# A nanobody against a DUF6916 family protein

The target was a DUF6916 family protein from Undibacterium, possibly a single domain of it.

Target sequence: MLTMTLPTHPIFLTCINHIFQVQAAANNPIALKLTSVSELRESPASSPTHPIAHFSLIFESDQQEALPQQIYRFDNPTTGLFDMFIVPIGPDPVSRQMRYQAIFN

Starting nanobody, numbered sequentially along the chain: EVQLVESGGGLVQTGDSLRLSCAASGSTSPFPLMAWFRQAPGKQRELVARVDLDGDTNYADFAKVRFTISRDTAKQTVYLQMSSLRPEDTAVYYCAVILRGRLYWGQGTQVTVSS

Structure prediction before any mutation:
């Protein structure tokens, strides 16, 4: 358990277009492609002693079935294993692929 | 101990080309990913380009047309060929590598593009 840390914003920046294998329960892993990493933004509640950084990620899947919003285990050779909450946000209007969003606060 | 040494920065004029190099050491295995970032005064450090071990690349929008990333895996070296440089490209350029999920930074090399 204790050894998995979330990747940092610059690591995610290097992973745009990488495939992440996403384990949903005991099923076969589902491939999600990281397509977008937003800019790192400082929260209005942030201070020099309590910095709060916000950014978001967008993933796309070629599978039609939407994953329900929950925490999933992600695996990628660059980042290693980590757990992350994602929310389906509907298919992309051009590619028609299902999109998922993760938000870091 | 992973160490990164950037070189090739300098003062150039608008429209010039410049090639940055970064030699990486401290691992006997090839790095899975090598990248260039840049940071202009008052701005966040931003990705310019990355190259994976299999040669797959990705570029920031501002870099797609004018910059080319490449690597020499045998030399553990990553390059950034910059062409058609503009004043907004002025920044400190940082080499970065990833090894076992950890990101390592070089000290940076200054690129200044005058009009």
């Amino acid at each position: 358990m204790l050894t998995m840390t979330l990747p940092t914003h610059p690591i995610f920046l290097t992973c745009i277009n990488h495939i992440f294998q996403v384990q949903a329960a005991a099923n076969n892993p589902i491939a999600l492609k990281l397509t977008s990493v937003s800019e790192l933004r400082e929260s209005p509640a942030s201070s020099p002693t309590h910095p709060i950084a916000h950014f978001s990620l967008i993933f796309e899947s070629d599978q039609q079935e939407a994953l329900p919003q929950q925490i999933y285990r992600f695996d990628n050779p660059t980042t290693g294993l980590f757990d992350m909450f994602i929310v389906p946000i509907g298919p992309d209007p051009v590619s028609r692929q299902m999109r998922y969003q993760a938000i870091f606060n | 101990e992973v160490q990164l040494v950037e070189s090739g920065g300098g003062l150039v004029q608008t429209g010039d080309s410049l090639r940055l190099s970064c030699a990486a050491s401290g691992s006997t295995s090839p790095f899975p990913l090598m990248a260039w970032f840049r940071q202009a005064p008052g701005k966040q450090r931003e990705l310019v380009a990355r190259v994976d071990l299999d040669g797959d690349t990705n570029y920031a929008d501002f870099a797609k047309v004018r910059f080319t990333i490449s690597r020499d895996t045998a030399k553990q070296t990553v390059y950034l060929q910059m062409s058609s440089l503009r004043p907004e490209d002025t920044a400190v350029y940082y080499c970065a590598v990833i090894l076992r999920g950890r990101l390592y930074w070089g000290q940076g090399t200054q690129v200044t593009v005058s009009s």

None of these binders was made or assayed; all structures and binding effects are predictions.

## Along the target helix

The binding outlook for R50Y, in the binder's CDR2, was predicted to be strongly negative. In the starting design, the first incumbent, R50 hydrogen-bonded to the backbone of target T14 and I16, where a helix gives way to a loop. With tyrosine, no reliable complex emerged. A rigid ring may have fitted poorly against this stretch of backbone.

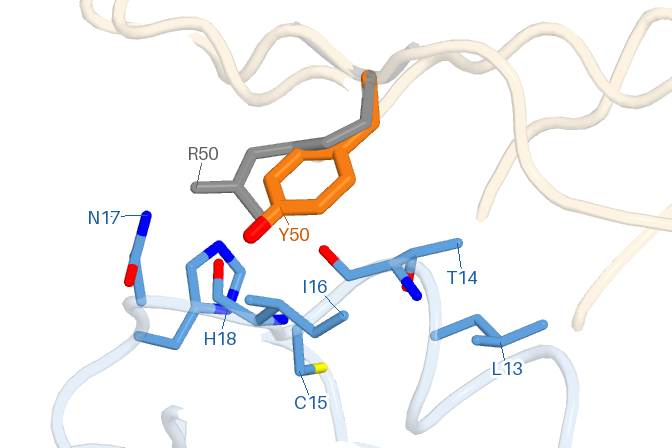
R50Y laid onto the earlier design's pose beside target L13 to H18, with the old side chain gray, the new one orange and target residues blue. Here and below, any dashes link polar atoms that lie close in one sampled model; a bond that most other predictions lack is treated as absent in the text.

The L103K variant's predicted affinity fell sharply. In CDR3, L103 had rested against P10 and I11 of the target helix, whereas the lysine design could not be placed with confidence. These nonpolar partners offer nothing to compensate a charge, a plausible reason for the loss.

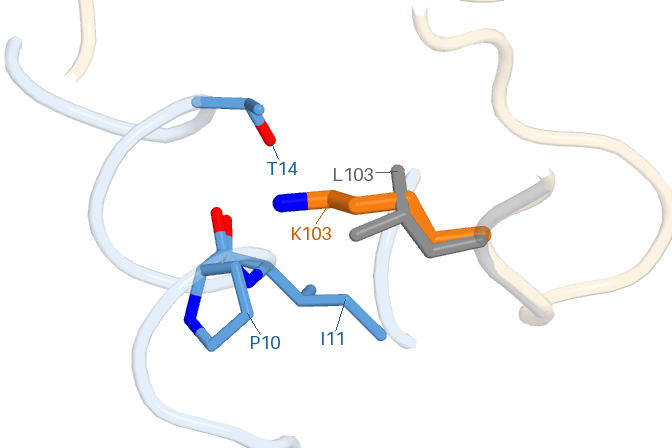
L103K laid onto the earlier design's pose, with target P10, I11 and T14.

The computed effect of I98V, also in CDR3, was severely detrimental. I98 had touched target I11, T14 and T78, spanning the helix and a neighboring loop. Valine is only one carbon smaller, yet the binding mode became uncertain, suggesting that the exact shape of this side chain mattered.

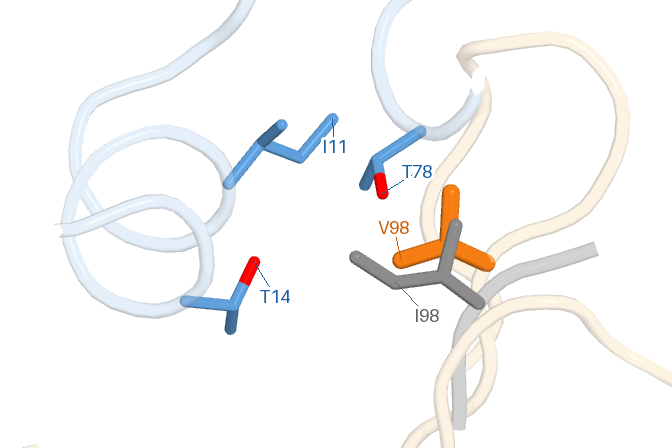
I98V with target I11, T14 and T78.

## CDR2 and the end of the helix

Following R50A, the target was expected to be bound about as well as by the incumbent. Alanine gave up the backbone hydrogen bonds and simply lay against target T14, while binder D52 lost its bond to target H18. In exchange, binder L33 reached target T78, and binder N58 hydrogen-bonded to the backbone of target I16. The arginine was thus dispensable, perhaps because its neighbors compensated. With no net gain, the incumbent stayed.

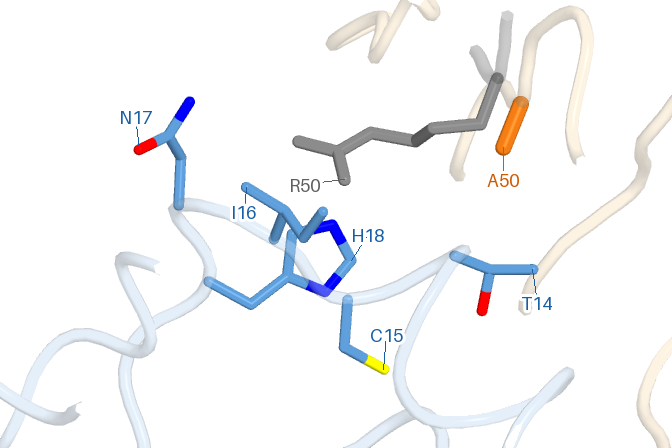
R50A with target T14, C15, I16, N17 and H18.

If N58R were made in CDR2, binding would be badly compromised, according to the prediction. N58 had only grazed target I16 and N17, but the arginine design had no trustworthy placement. Losing so light a contact hardly explains this; a long, charged side chain may have been unwelcome beside I16.

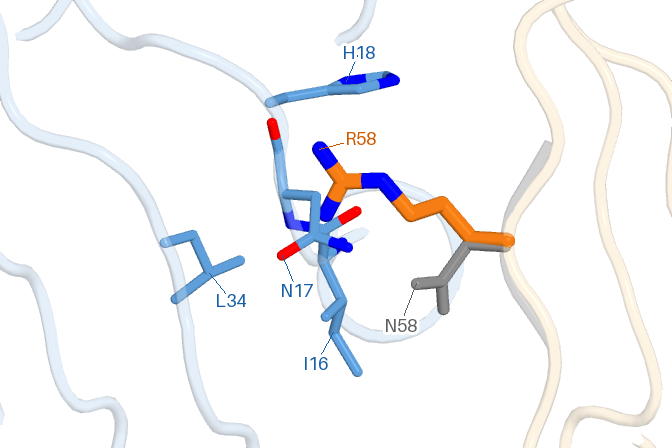
N58R laid onto the earlier design's pose, with target I16, N17, H18 and L34.

Against the target, the R50V form was predicted to perform far worse than the incumbent. Valine could not supply arginine's bonds to the target's T14 and I16 backbone, and no dependable complex was found. Alanine had lacked those bonds too, so valine's branched shape may have been the obstacle.

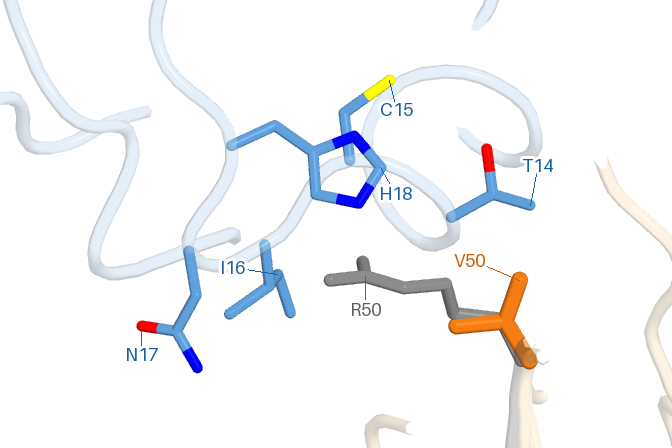
R50V with target T14, C15, I16, N17 and H18.

For R50K, the computed binding outlook was likewise very poor. Lysine kept the positive charge but replaced the flat guanidinium group, which can donate hydrogen bonds in several directions, with a compact amine. The position on the target became uncertain, so charge alone did not appear sufficient to mimic arginine.

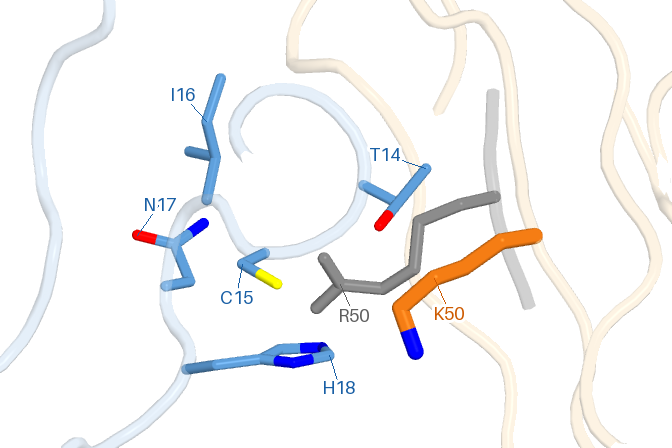
R50K with target T14, C15, I16, N17 and H18.

## The tip of CDR3

The G101H variant's predicted affinity increased greatly, and it became the incumbent. Glycine, lacking a side chain, had merely brushed target I11, T78 and T79. Histidine hydrogen-bonded to the backbone of target P77, T78 and G80 and nestled against T78, T79 and G80. Its ring offers both a flat packing surface and polar nitrogens, which probably suited this turn between target strands.

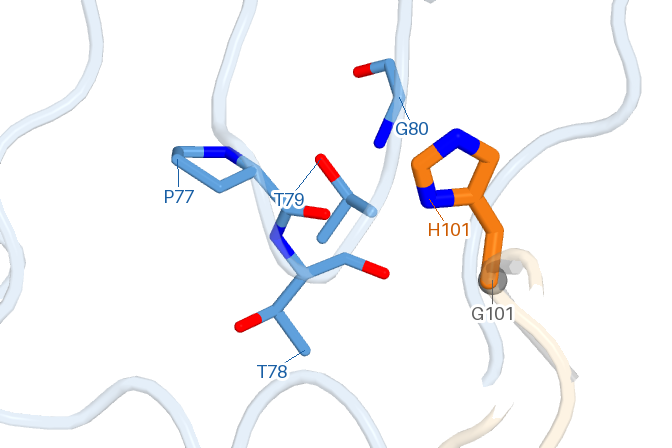
G101H with target P77, T78, T79 and G80.

The modelled effect of H101Q on binding was highly detrimental. In place of histidine's bonding and packing along target P77 to G80, there was no credible arrangement of the complex. Glutamine can also form hydrogen bonds, so the ring's shape and rigidity may have counted as much as its polarity. H101 was retained.

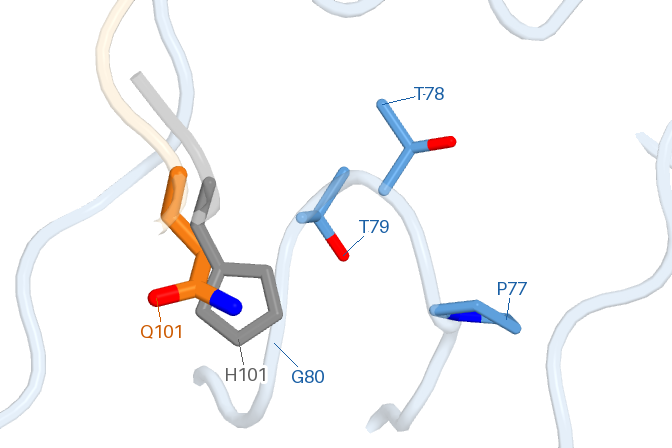
H101Q with target P77, T78, T79 and G80.

## CDR1 and CDR2

Following N58F, the target was expected to be bound better than by the incumbent, and this design, carrying H101 and F58, took over. With H101 present, N58 had hydrogen-bonded to target N17; phenylalanine instead leaned on target I16. Binder L47 lost contact with target T14, and binder R50 lost the bond and packing it had by then acquired with target H18. Covering the isoleucine with a nonpolar ring apparently outweighed these losses.

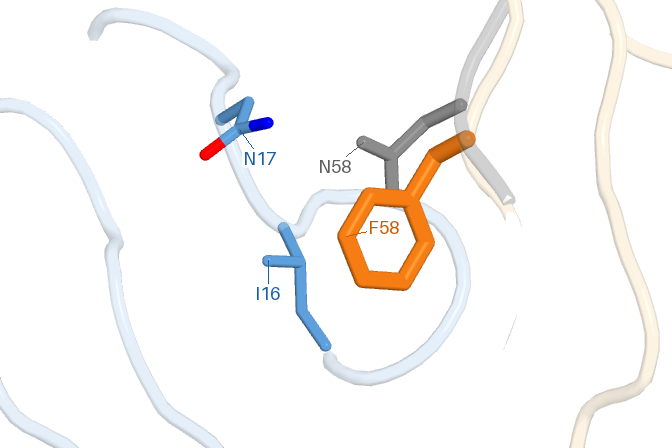
N58F with target I16 and N17.

If L33E were made in CDR1, predicted binding would be compromised. Leucine had touched only target T14. Glutamate kept that contact and added packing and hydrogen bonds with target H18 and T78. Binder R50 also settled against T14, but binder D52 lost its bond to H18. The richer contacts did not pay, possibly because pulling a carboxylate out of water cost more than they returned.

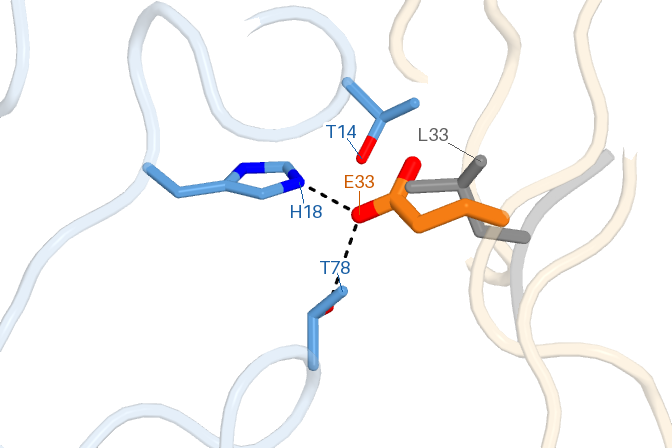
L33E with target T14, H18 and T78.

Against the target, the R50Q form performed far worse than the incumbent in the prediction. Glutamine is polar but shorter than arginine, and the complex held by bonds to the target's T14 and I16 backbone gave way to an uncertain one. The contacts do not explain why alanine alone had been an acceptable substitute.

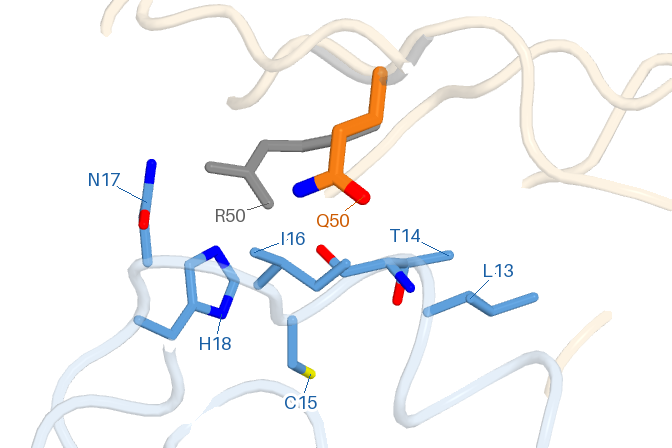
R50Q laid onto the earlier design's pose, with target L13 to H18.

The predicted binding outlook for F58Y was neutral. Tyrosine lay against target I16 just as phenylalanine had, and its hydroxyl gained no hydrogen bond to the target. The shared ring seemed to be the useful part, and the incumbent kept F58.

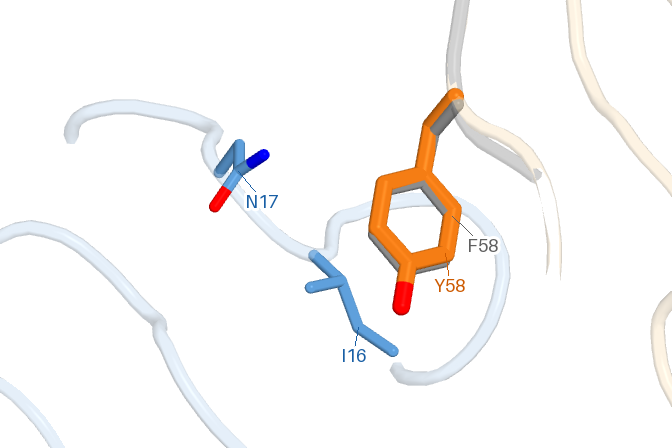
F58Y with target I16 and N17.

## Around the target's T78

The H101M variant's computed affinity decreased. Methionine still touched target T79 and G80, but lost histidine's packing with T78 and its bonds to the P77, T78 and G80 backbone. Together with the glutamine result, this suggested that the site favored packing and hydrogen bonding combined in one compact ring.

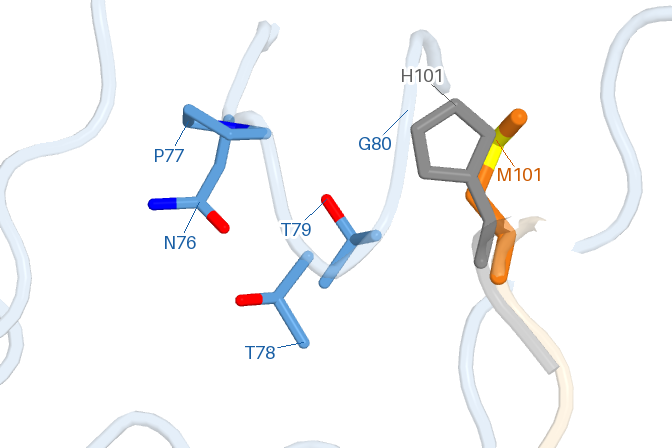
H101M with target N76, P77, T78, T79 and G80.

The effect of L33N on binding was predicted to be detrimental. Asparagine traded leucine's contact with target T14 for a hydrogen bond to target T78. Binder R50 gained packing with target T14 and H18, and binder F58 with target N17, yet the design still fell behind. Since a neutral amide and a charged carboxylate both lost ground here, leucine's nonpolar character was probably what mattered.

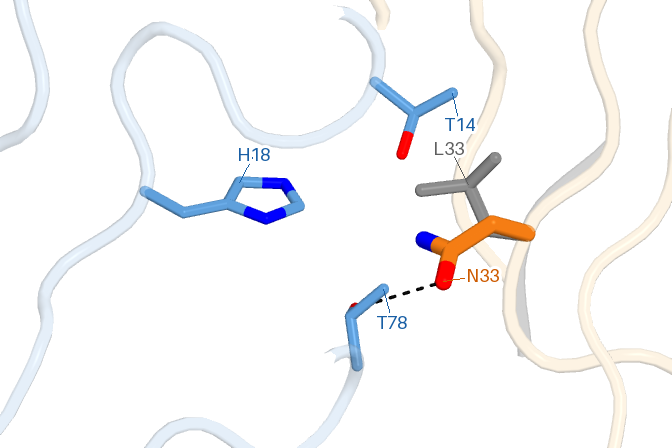
L33N with target T14, H18 and T78.

Following I98F, the target was expected to be bound far worse than by the incumbent. By now I98 contacted only target T78, but exchanging it for a bulky ring left no convincing complex. Both a smaller and a larger hydrophobic residue had fared badly, which pointed to a tight shape requirement, either at the interface or within CDR3 itself.

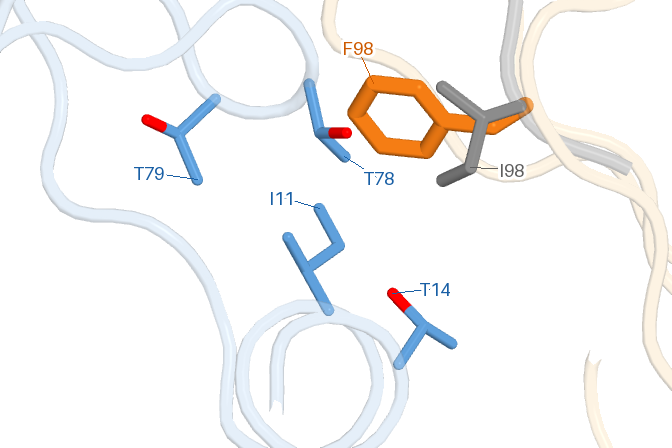
I98F with target I11, T14, T78 and T79.

## The interface as a whole

The best design carried G101H and N58F. It was predicted to bind far better than the starting nanobody, through a confidently modelled interface.

Final sequence: EVQLVESGGGLVQTGDSLRLSCAASGSTSPFPLMAWFRQAPGKQRELVARVDLDGDTFYADFAKVRFTISRDTAKQTVYLQMSSLRPEDTAVYYCAVILRHRLYWGQGTQVTVSS

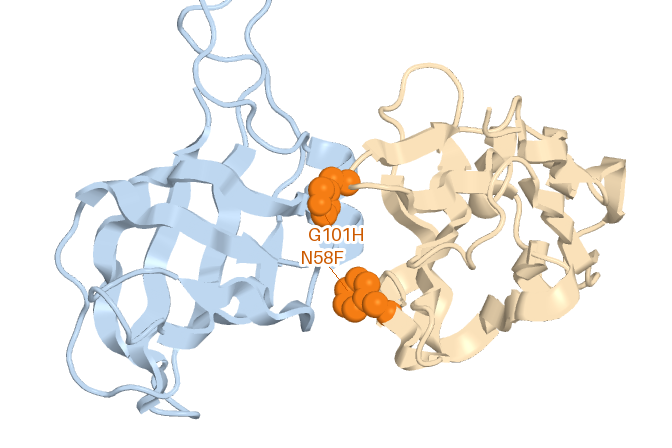
The final complex, with the target pale blue, the binder pale orange and the side chains that differ from the start shown as orange spheres.

The predictions favored nonpolar cover for the target helix from P10 to T14, supplied by binder L33, F37, L47, L103 and W105. Binder Q44 added packing and a backbone hydrogen bond at target L40. Of these, only positions 33 and 103 were varied, and both preferred leucine to the polar or charged alternatives tried.

At the target's P77 to G80 turn, the predictions favored histidine at binder position 101, able both to pack and to bond with the backbone, and isoleucine at 98 against T78. Target I16 was best met by an aromatic ring at 58, either phenylalanine or tyrosine. Nearby, binder R50 bonded to the target's T14 and I16 backbone, and binder D52, never varied, to H18. Position 50 accepted alanine in the starting design, but none of tyrosine, valine, lysine or glutamine.

The swaps to avoid, on these predictions, were those placing positive charge at 58 or 103, polar groups at 33, a different size at 98, or a flexible chain at 101. Neither chemical similarity nor extra contacts guaranteed a better computed result.